# Editing a minibinder against bacterial calpastatin

The target is bacterial calpastatin, possibly a single domain of it.

Target sequence: MPDETSLDRFVEAQTLAYPTALAEIRRGAKRSHWMWFIFPQIAGLGQSPTARHFAIRSLDEARAYLDNPVLGIRYVECVEALQDLTVSDPIAVFGEIDAMKLRSSLTLFEQARLLALFAAALDRWFAGKRDDATLSLLEEAPPSR

Starting binder sequence: SEEDFSPEFLKGLKKLLKDLEKIADAAEAAHPDDPEARIKIYDKAEAKAIKKLEKIAKAQGVTPEITYKGIAWLKDKIDNHFWVKNIKRAAKQQ

Structure prediction before any mutation:
Amino acid sequence: MPDETSLDRFVEAQTLAYPTALAEIRRGAKRSHWMWFIFPQIAGLGQSPTARHFAIRSLDEARAYLDNPVLGIRYVECVEALQDLTVSDPIAVFGEIDAMKLRSSLTLFEQARLLALFAAALDRWFAGKRDDATLSLLEEAPPSR
Amino acid sequence: SEEDFSPEFLKGLKKLLKDLEKIADAAEAAHPDDPEARIKIYDKAEAKAIKKLEKIAKAQGVTPEITYKGIAWLKDKIDNHFWVKNIKRAAKQQ
């Protein structure tokens, strides 16, 4: 199991994939497989080994992710890139399942840090609807130390 | 992403995915309240499927780059399968 405070798994995964992921977001058409580590989701939504490897396990880990000088900047850059698109149909950009993952990720990170950018993205892309499954899983988890 | 795969290689990938989905569904039915038991089954099944994929790729002369993309495709598709099931389970509990 990775160290609960270690985010190396995300930095390693993004080293080669990040420029491609950002370009696909800016083009409005996701084509390659990077959702798990570009828009991470709360633990409990995915059950595959890959999903479990990249799951965010707590609000404390989500906060640490946003505080990381590489990962936090990249997450914000990706959300800004979404807001720069002239279209806001998440299924057209991501496909049906990855659109749900995007909403789950934005909901999680909005809970970790109350940024107007995250709320604006949820408003624009999902009519303001947060992911109830993410919120429920956050309520069930005890706070990390 | 599928456009990088020959029709023969993609057919093999889709068969592996279907076999993995069947194993995942059977594990859910057999162990509905034991996620640790299901996880052991998923991990073993995925590892075996990746070994089969590597054999298929070698037999078809698929490059290491395309093989890696095939592994990523398989992992993504099986994760989507679990995601759909988790959403349906959460909806029924409401």

All structures and binding effects here are model predictions, and experiments might show something different.

## Round 1: Position 80

Changing the binder's asparagine 80 to valine reduces predicted binding. In the starting design, Asn80 sits on helix 3, where it rests against target Ile97 and hydrogen-bonds to target Lys101. Valine's side chain cannot make that bond, a plausible reason for the decline, although the variant cannot be placed reliably on the target. The starting design remains the parent, the best design so far and the basis for the next edits.

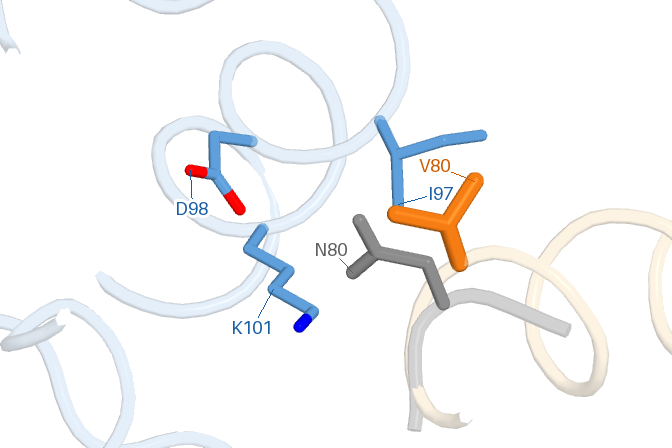
Asparagine 80 to valine is overlaid on the parent's pose, with the old side chain gray, the new one orange, and target Ile97, Asp98 and Lys101 blue. Throughout, dashed lines are the polar contacts of just the one model drawn; only those that persist from model to model count as bonds in the text.

## Round 2: Positions 39, 82 and 84

Isoleucine 39 to valine, phenylalanine 82 to aspartate and valine 84 to methionine together give a far poorer predicted binder. In the parent, Ile39 on helix 2 meets target Arg52, while on helix 3 Phe82 covers target Gln47 and Ser48 and Val84 touches target Ile97. Replacing an aromatic ring with a small charged group is the most drastic change, but with combined edits and no dependable structure, the cause stays open.

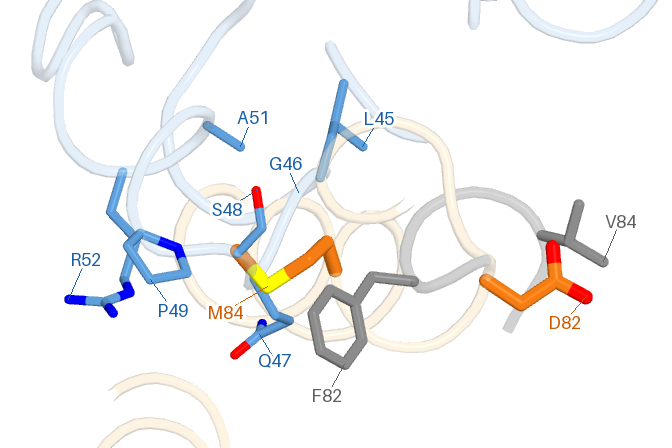
Phenylalanine 82 to aspartate and valine 84 to methionine are overlaid on the parent's pose near target Gln47, Ser48 and Arg52.

## Round 3: Position 42

The edit of tyrosine 42 to isoleucine is disfavored by the calculation. Binder Tyr42, on helix 2, has no consistent contact with the target, and the variant's placement is uncertain, so contacts do not explain the result. The ring may help support the binder's own fold.

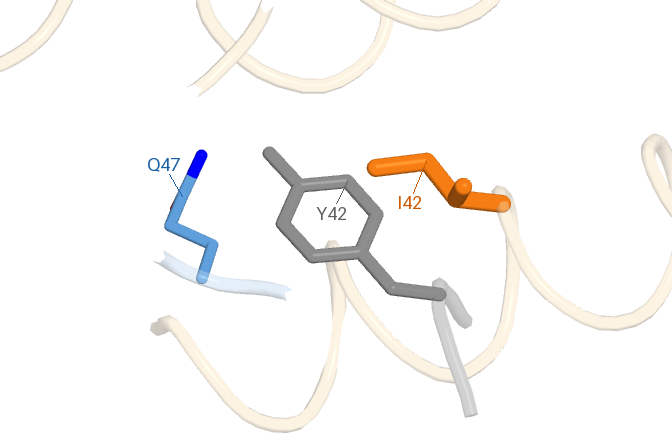
Tyrosine 42 to isoleucine is shown with target Gln47.

## Round 4: Positions 43 and 79

With aspartate 43 to tyrosine and aspartate 79 to leucine, predicted binding is greatly reduced. Binder Asp43 on helix 2 forms a salt bridge with target Arg52. Binder Asp79 on helix 3 pairs with target Lys101 and hydrogen-bonds to target Trp36 and Ser48. No trustworthy complex emerges, but leaving these positive target residues without their acidic partners is a likely cost.

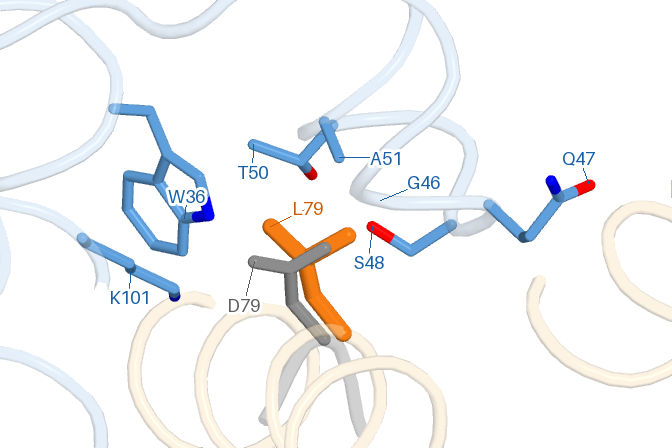
Aspartate 79 to leucine is superimposed on the parent's pose beside target Trp36, Ser48 and Lys101.

## Round 5: Positions 46 and 75

Glutamate 46 to glutamine and lysine 75 to methionine make a much poorer predicted binder. The parent's Glu46 (helix 2) lies against target Pro49, and its Lys75 (helix 3) against target Trp36. Both edits remove a charge while roughly preserving size, which suggests that charge matters at one or both sites. The modelled complex is too uncertain to check this.

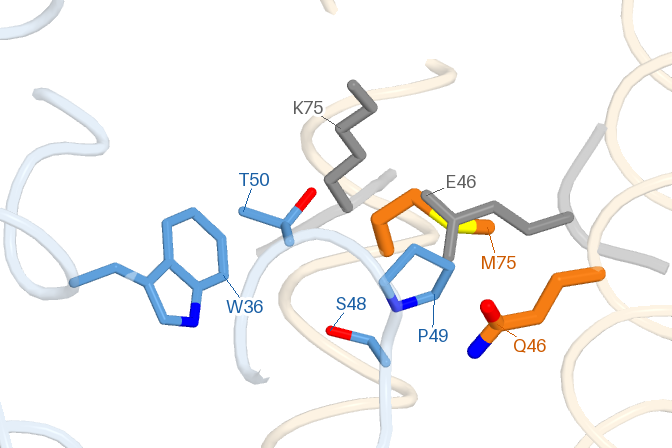
Glutamate 46 to glutamine and lysine 75 to methionine appear with target Trp36, Pro49 and Thr50.

## Round 6: Positions 43 and 82

Pairing aspartate 43 to threonine with phenylalanine 82 to alanine is strongly disfavored, and the calculation finds no convincing bound arrangement. Threonine cannot replace the salt bridge to target Arg52, and alanine offers little of the surface that the ring lays over target Gln47 and Ser48. Either loss could be responsible.

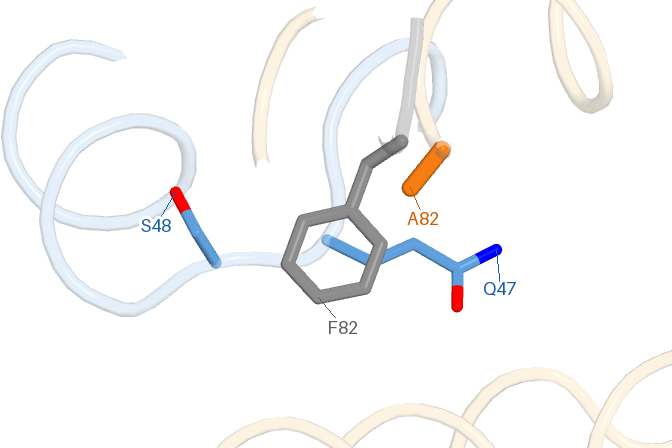
Phenylalanine 82 to alanine is shown beside target Gln47 and Ser48.

## Round 7: Positions 39, 46 and 86

Isoleucine 39 to valine, glutamate 46 to lysine and asparagine 86 to glutamate sharply reduce predicted binding. The parent's Asn86, on helix 3, hydrogen-bonds to the backbone of target Leu45, a role that may not suit a longer side chain with no hydrogen to donate. The other edits trim the group beside target Arg52 and reverse the charge beside target Pro49. Their effects cannot be separated, and the new contacts are unresolved.

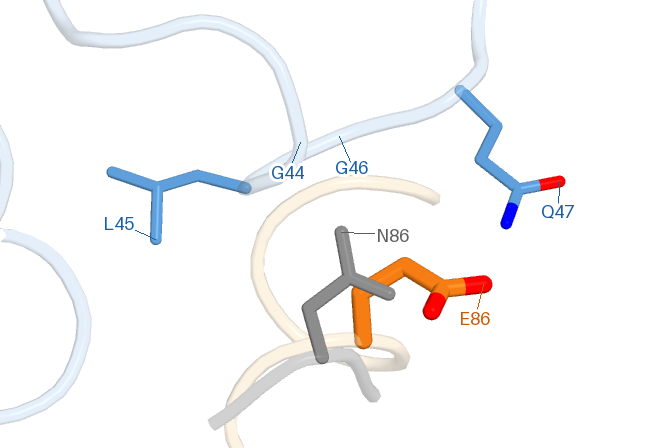
Asparagine 86 to glutamate is drawn with target Gly44, Leu45, Gly46 and Gln47.

## Round 8: Positions 75 and 84

After lysine 75 to histidine and valine 84 to leucine, predicted binding is essentially unchanged. Binder His75 still leans on target Trp36 and adds a hydrogen bond to target Thr50, while binder Leu84 keeps the contact with target Ile97. Both replacements seem able to do the old jobs, but an added bond does not guarantee a gain. The parent is retained.

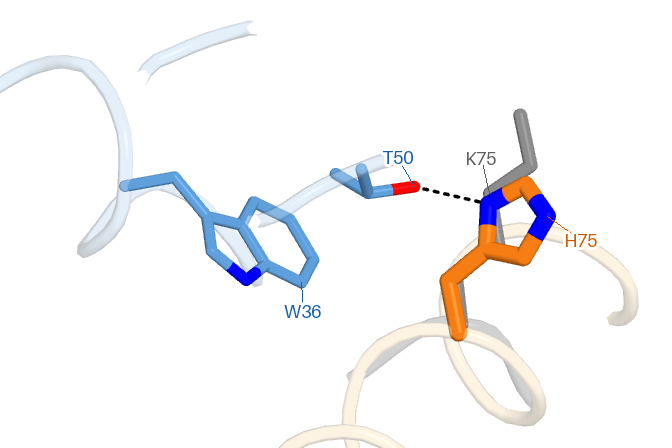
Lysine 75 to histidine appears beside target Trp36 and Thr50.

## Round 9: Positions 3 and 39

Glutamate 3 to valine with isoleucine 39 to methionine yields a poorer predicted binder. Glu3, in the binder's opening loop, forms a salt bridge with target Arg31 that valine cannot make. Methionine puts a more flexible chain where isoleucine meets target Arg52. Either might matter, but the variant has no well-defined position on the target to inspect.

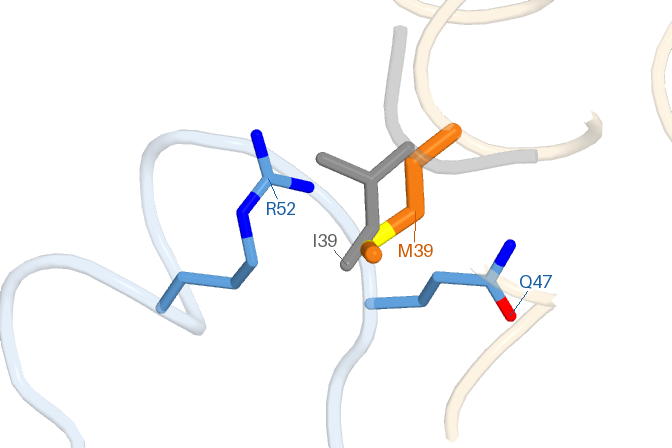
Isoleucine 39 to methionine is shown with target Gln47 and Arg52.

## Round 10: Positions 38, 46 and 84

The combination of arginine 38 to tyrosine, glutamate 46 to threonine and valine 84 to isoleucine is heavily disfavored by the calculation. Binder Arg38 on helix 2 has no stable target partner, whereas Glu46 and Val84 touch the target's Pro49 and Ile97, respectively. No reliable complex is available to explain the drop. Every replacement of Glu46 so far accompanies a large predicted loss, though always alongside other edits.

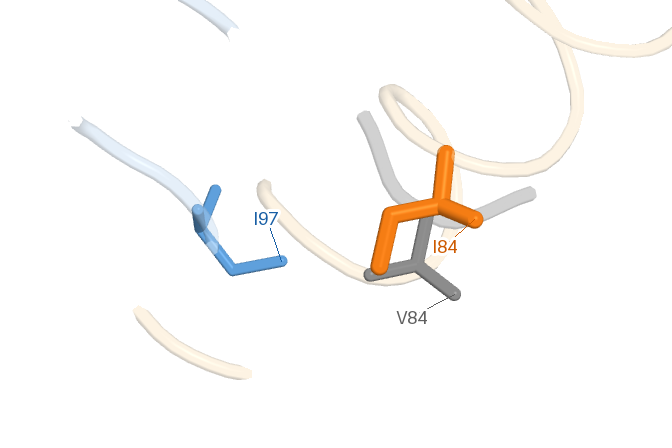
Valine 84 to isoleucine is drawn next to target Ile97.

## Round 11: Positions 72 and 79

Alanine 72 to asparagine and aspartate 79 to tryptophan leave predicted binding much reduced. The parent's Ala72, on helix 3, touches target His33. A bulky tryptophan at position 79 cannot reproduce aspartate's polar network with target Trp36, Ser48 and Lys101. That reading agrees with round 4, but neither round isolates the position or gives a clear binding geometry.

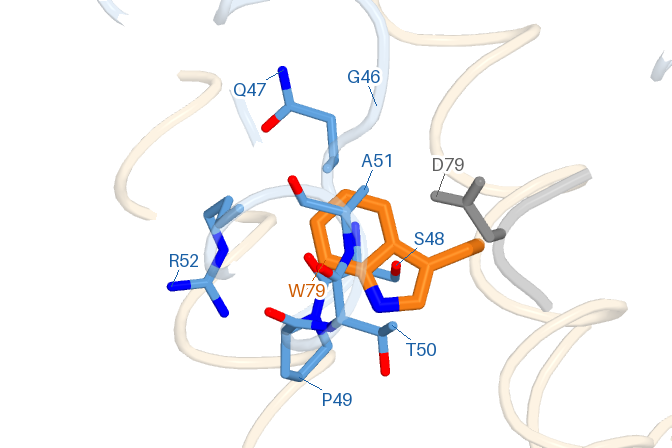
Aspartate 79 to tryptophan is laid onto the parent's pose near target Gly46 through Arg52.

## Round 12: Positions 69 and 72

With lysine 69 to aspartate and alanine 72 to methionine, predicted binding is greatly improved. On binder helix 3, Met72 keeps the contact with target His33 and also reaches target Trp36. Binder Asp69 only grazes target His33, where lysine had no lasting contact, and binder Val84 loses touch with target Ile97.

Methionine's long, polarizable side chain suits aromatic surfaces, making it an attractive explanation, but the charge reversal at position 69 may contribute too. Both edits are carried forward into the new parent.

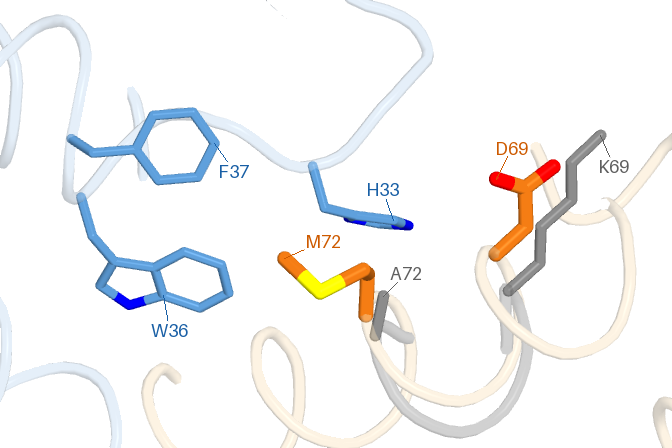
Alanine 72 to methionine and lysine 69 to aspartate appear with target His33, Trp36 and Phe37.

## Round 13: Position 78

Changing isoleucine 78 to arginine produces a far poorer predicted binder. Ile78, on binder helix 3, merely brushes target Ser48, so its contacts do not account for so large an effect. The variant cannot be positioned with confidence. A long, charged side chain may disturb the binder's helix packing or crowd the interface.

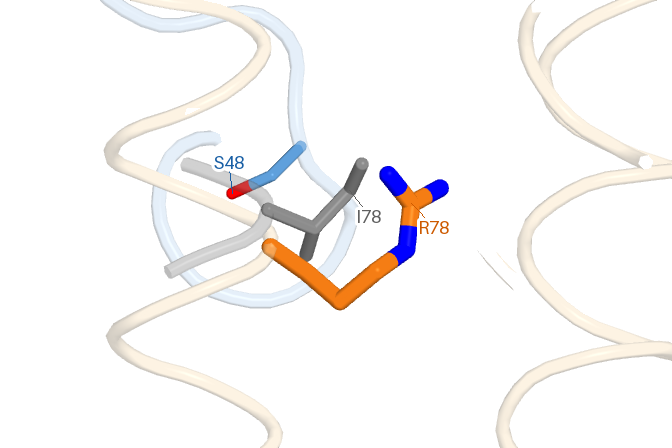
Isoleucine 78 to arginine is shown near target Ser48.

## Round 14: Position 75

Lysine 75 to valine reduces predicted binding. In the current parent, Lys75 lies against target Trp36 and Thr50 and hydrogen-bonds to the latter. Valine preserves the packing but loses the bond, while binder Tyr42 gains contact with target Gln47. Together with the tolerated histidine in round 8, this suggests that the site prefers a side chain offering both packing surface and a polar group. Lysine stays.

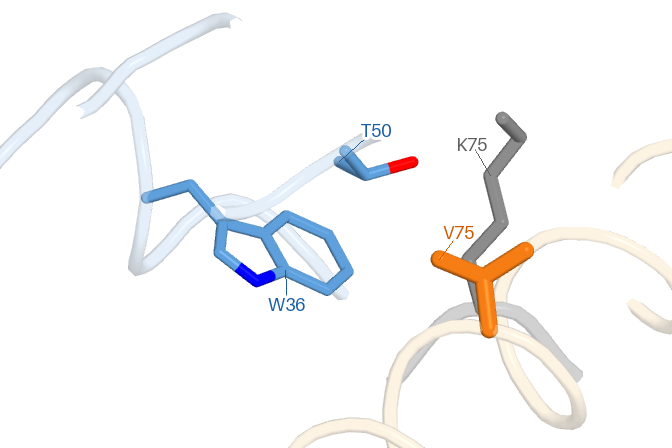
Lysine 75 to valine is drawn with target Trp36 and Thr50.

## Round 15: Positions 43, 79 and 82

Aspartate 43 to glutamate, aspartate 79 to leucine and phenylalanine 82 to leucine are strongly disfavored as a set. Binder Glu43 still touches target Pro49 but loses the salt bridge to target Arg52, which binder Glu36 takes up. Binder Leu79 fits against target Trp36, Ser48, Thr50 and Ala51, without the former hydrogen bonds or the bridge to target Lys101.

Binder Leu82 retains the ring's partners, while contacts made by binder Glu46, Lys75 and Asn86 lapse. A reasonable inference is that extra packing cannot replace the aspartates' polar interactions.

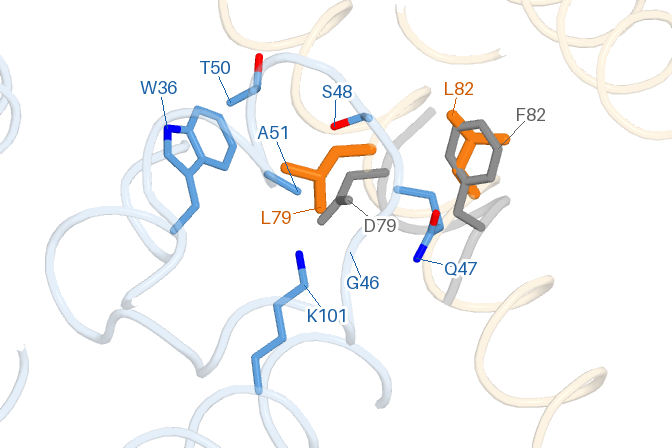
Aspartate 79 to leucine and phenylalanine 82 to leucine appear with target Trp36, Gln47, Ser48 and Lys101.

## Round 16: Position 82

Phenylalanine 82 to isoleucine gives a better predicted binder. Binder Ile82 stays against target Gln47 but leaves target Ser48. The binder's Arg38 now hydrogen-bonds to that glutamine and its Tyr42 settles against it. Binder Val84 regains target Ile97, while binder Trp83 and Ile87 lose contact with target Ile97 and Met100, respectively.

A compact, branched hydrophobic group may let helix 2 approach the target loop more closely. This edit is tested alone, so it earns the credit, and it joins the parent.

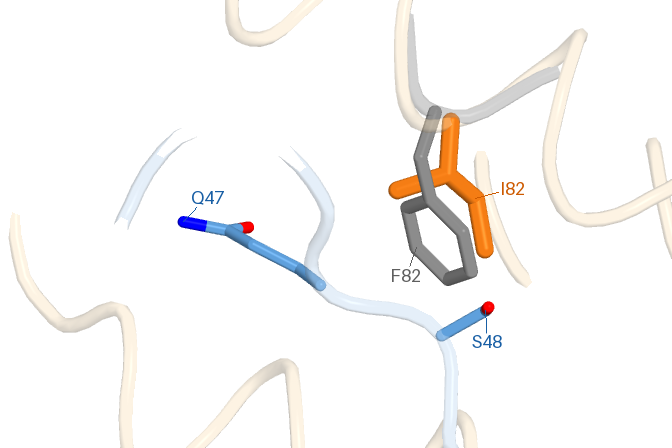
Phenylalanine 82 to isoleucine is shown with target Gln47 and Ser48.

## Round 17: Positions 43, 72 and 86

After aspartate 43 to glutamate, methionine 72 to threonine and asparagine 86 to glutamine, predicted binding is sharply reduced. Binder Glu43 touches target Pro49 instead of pairing with target Arg52, and binder Thr72 reaches target His33 but not Trp36. Binder Gln86 holds on to target Gln47 but loses asparagine's hydrogen bonds to the backbone of target Gly44 and Leu45.

Other contacts shift too, including loss of the bond between binder Lys75 and target Thr50. No edit is isolated, but positions 43 and 86 suggest that one extra methylene can misplace a polar group.

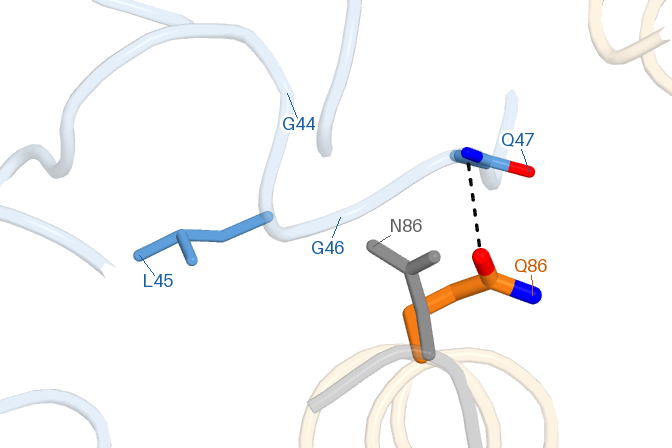
Asparagine 86 to glutamine is drawn beside target Gly44, Leu45, Gly46 and Gln47.

## Round 18: Positions 3, 35 and 90

Glutamate 3 to aspartate, proline 35 to alanine and alanine 90 to leucine are together favored by the calculation. Binder Asp3 gives up the salt bridge to target Arg31, and Ala35 on helix 2, like the proline, only skims target Gln47. On helix 3, Leu90 lightly touches target Gly44, Leu45 and Leu137, where alanine had no regular partner. Binder Trp83 gains packing against target Gln41, binder Met72 leaves target Trp36, and binder Asn86 loses its hydrogen bond to target Gln47.

These contacts do not clearly explain the gain. Removing proline may steady helix 2, or leucine may add useful hydrophobic surface. All three edits pass into the parent.

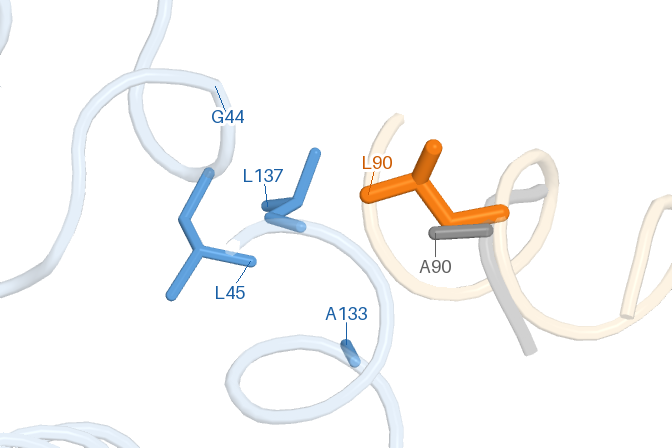
Alanine 90 to leucine appears with target Gly44, Leu45, Ala133 and Leu137.

## Round 19: Positions 1, 38 and 80

Serine 1 to lysine, arginine 38 to asparagine and asparagine 80 to valine make a much poorer predicted binder. At the binder's tip, serine makes only glancing contact with target Arg31, and lysine extends this to target Ser32 and His33. Binder Asn38 loses the hydrogen bond to target Gln47. Binder Val80 keeps target Ile97 but loses the bond to target Lys101, consistent with round 1, and binder Trp73 leaves target His33. The missing hydrogen bonds probably contribute, and the parent stands.

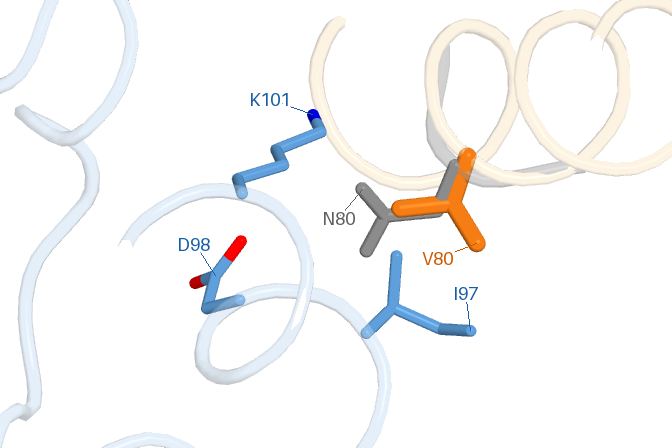
Asparagine 80 to valine is shown with target Ile97, Asp98 and Lys101.

## What this target wants from a binder

The best design is the parent from round 18, a far better predicted binder than the start. It carries glutamate 3 to aspartate, proline 35 to alanine, lysine 69 to aspartate, alanine 72 to methionine, phenylalanine 82 to isoleucine and alanine 90 to leucine.

Final binder sequence: SEDDFSPEFLKGLKKLLKDLEKIADAAEAAHPDDAEARIKIYDKAEAKAIKKLEKIAKAQGVTPEITYDGIMWLKDKIDNHIWVKNIKRLAKQQ

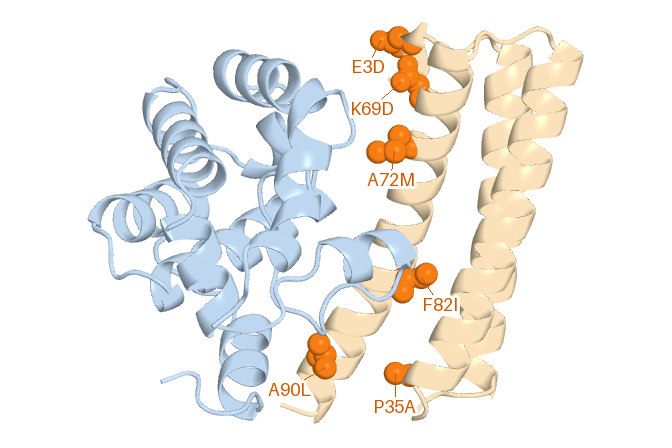
The final complex shows the target in pale blue and the binder in pale orange, with side chains that differ from the start as orange spheres.

The predictions favor a polar center on binder helix 3, where Asp79 engages target Trp36, Ser48 and Lys101, and Asn80 bonds to the same lysine. Short polar side chains also suit binder positions 43 and 86, with aspartate facing target Arg52 and asparagine bonding to the backbone of target Gly44 and Leu45. Of these positions, only 80 is tested alone.

Around that center, they favor well-fitted packing. Binder Ile82 joins Tyr42 and the hydrogen-bonding Arg38 around target Gln47. Binder Met72, favored together with Asp69, lies against target His33, and binder Lys75 combines packing against target Trp36 with a bond to target Thr50. The binder's Trp73 and Asp76 also meet target His33, and its Trp83 spans target Gln41, Leu45, Met100 and Lys101, although no edit tests these residues.

The calculation disfavors valine at binder positions 75 and 80, isoleucine at 42 and arginine at 78. On the weaker evidence of combined edits, it also argues against replacing binder Asp43, Glu46, Asp79 or Asn86, or putting a tiny or charged side chain at position 82. The salt bridge to target Arg31, by contrast, appears dispensable.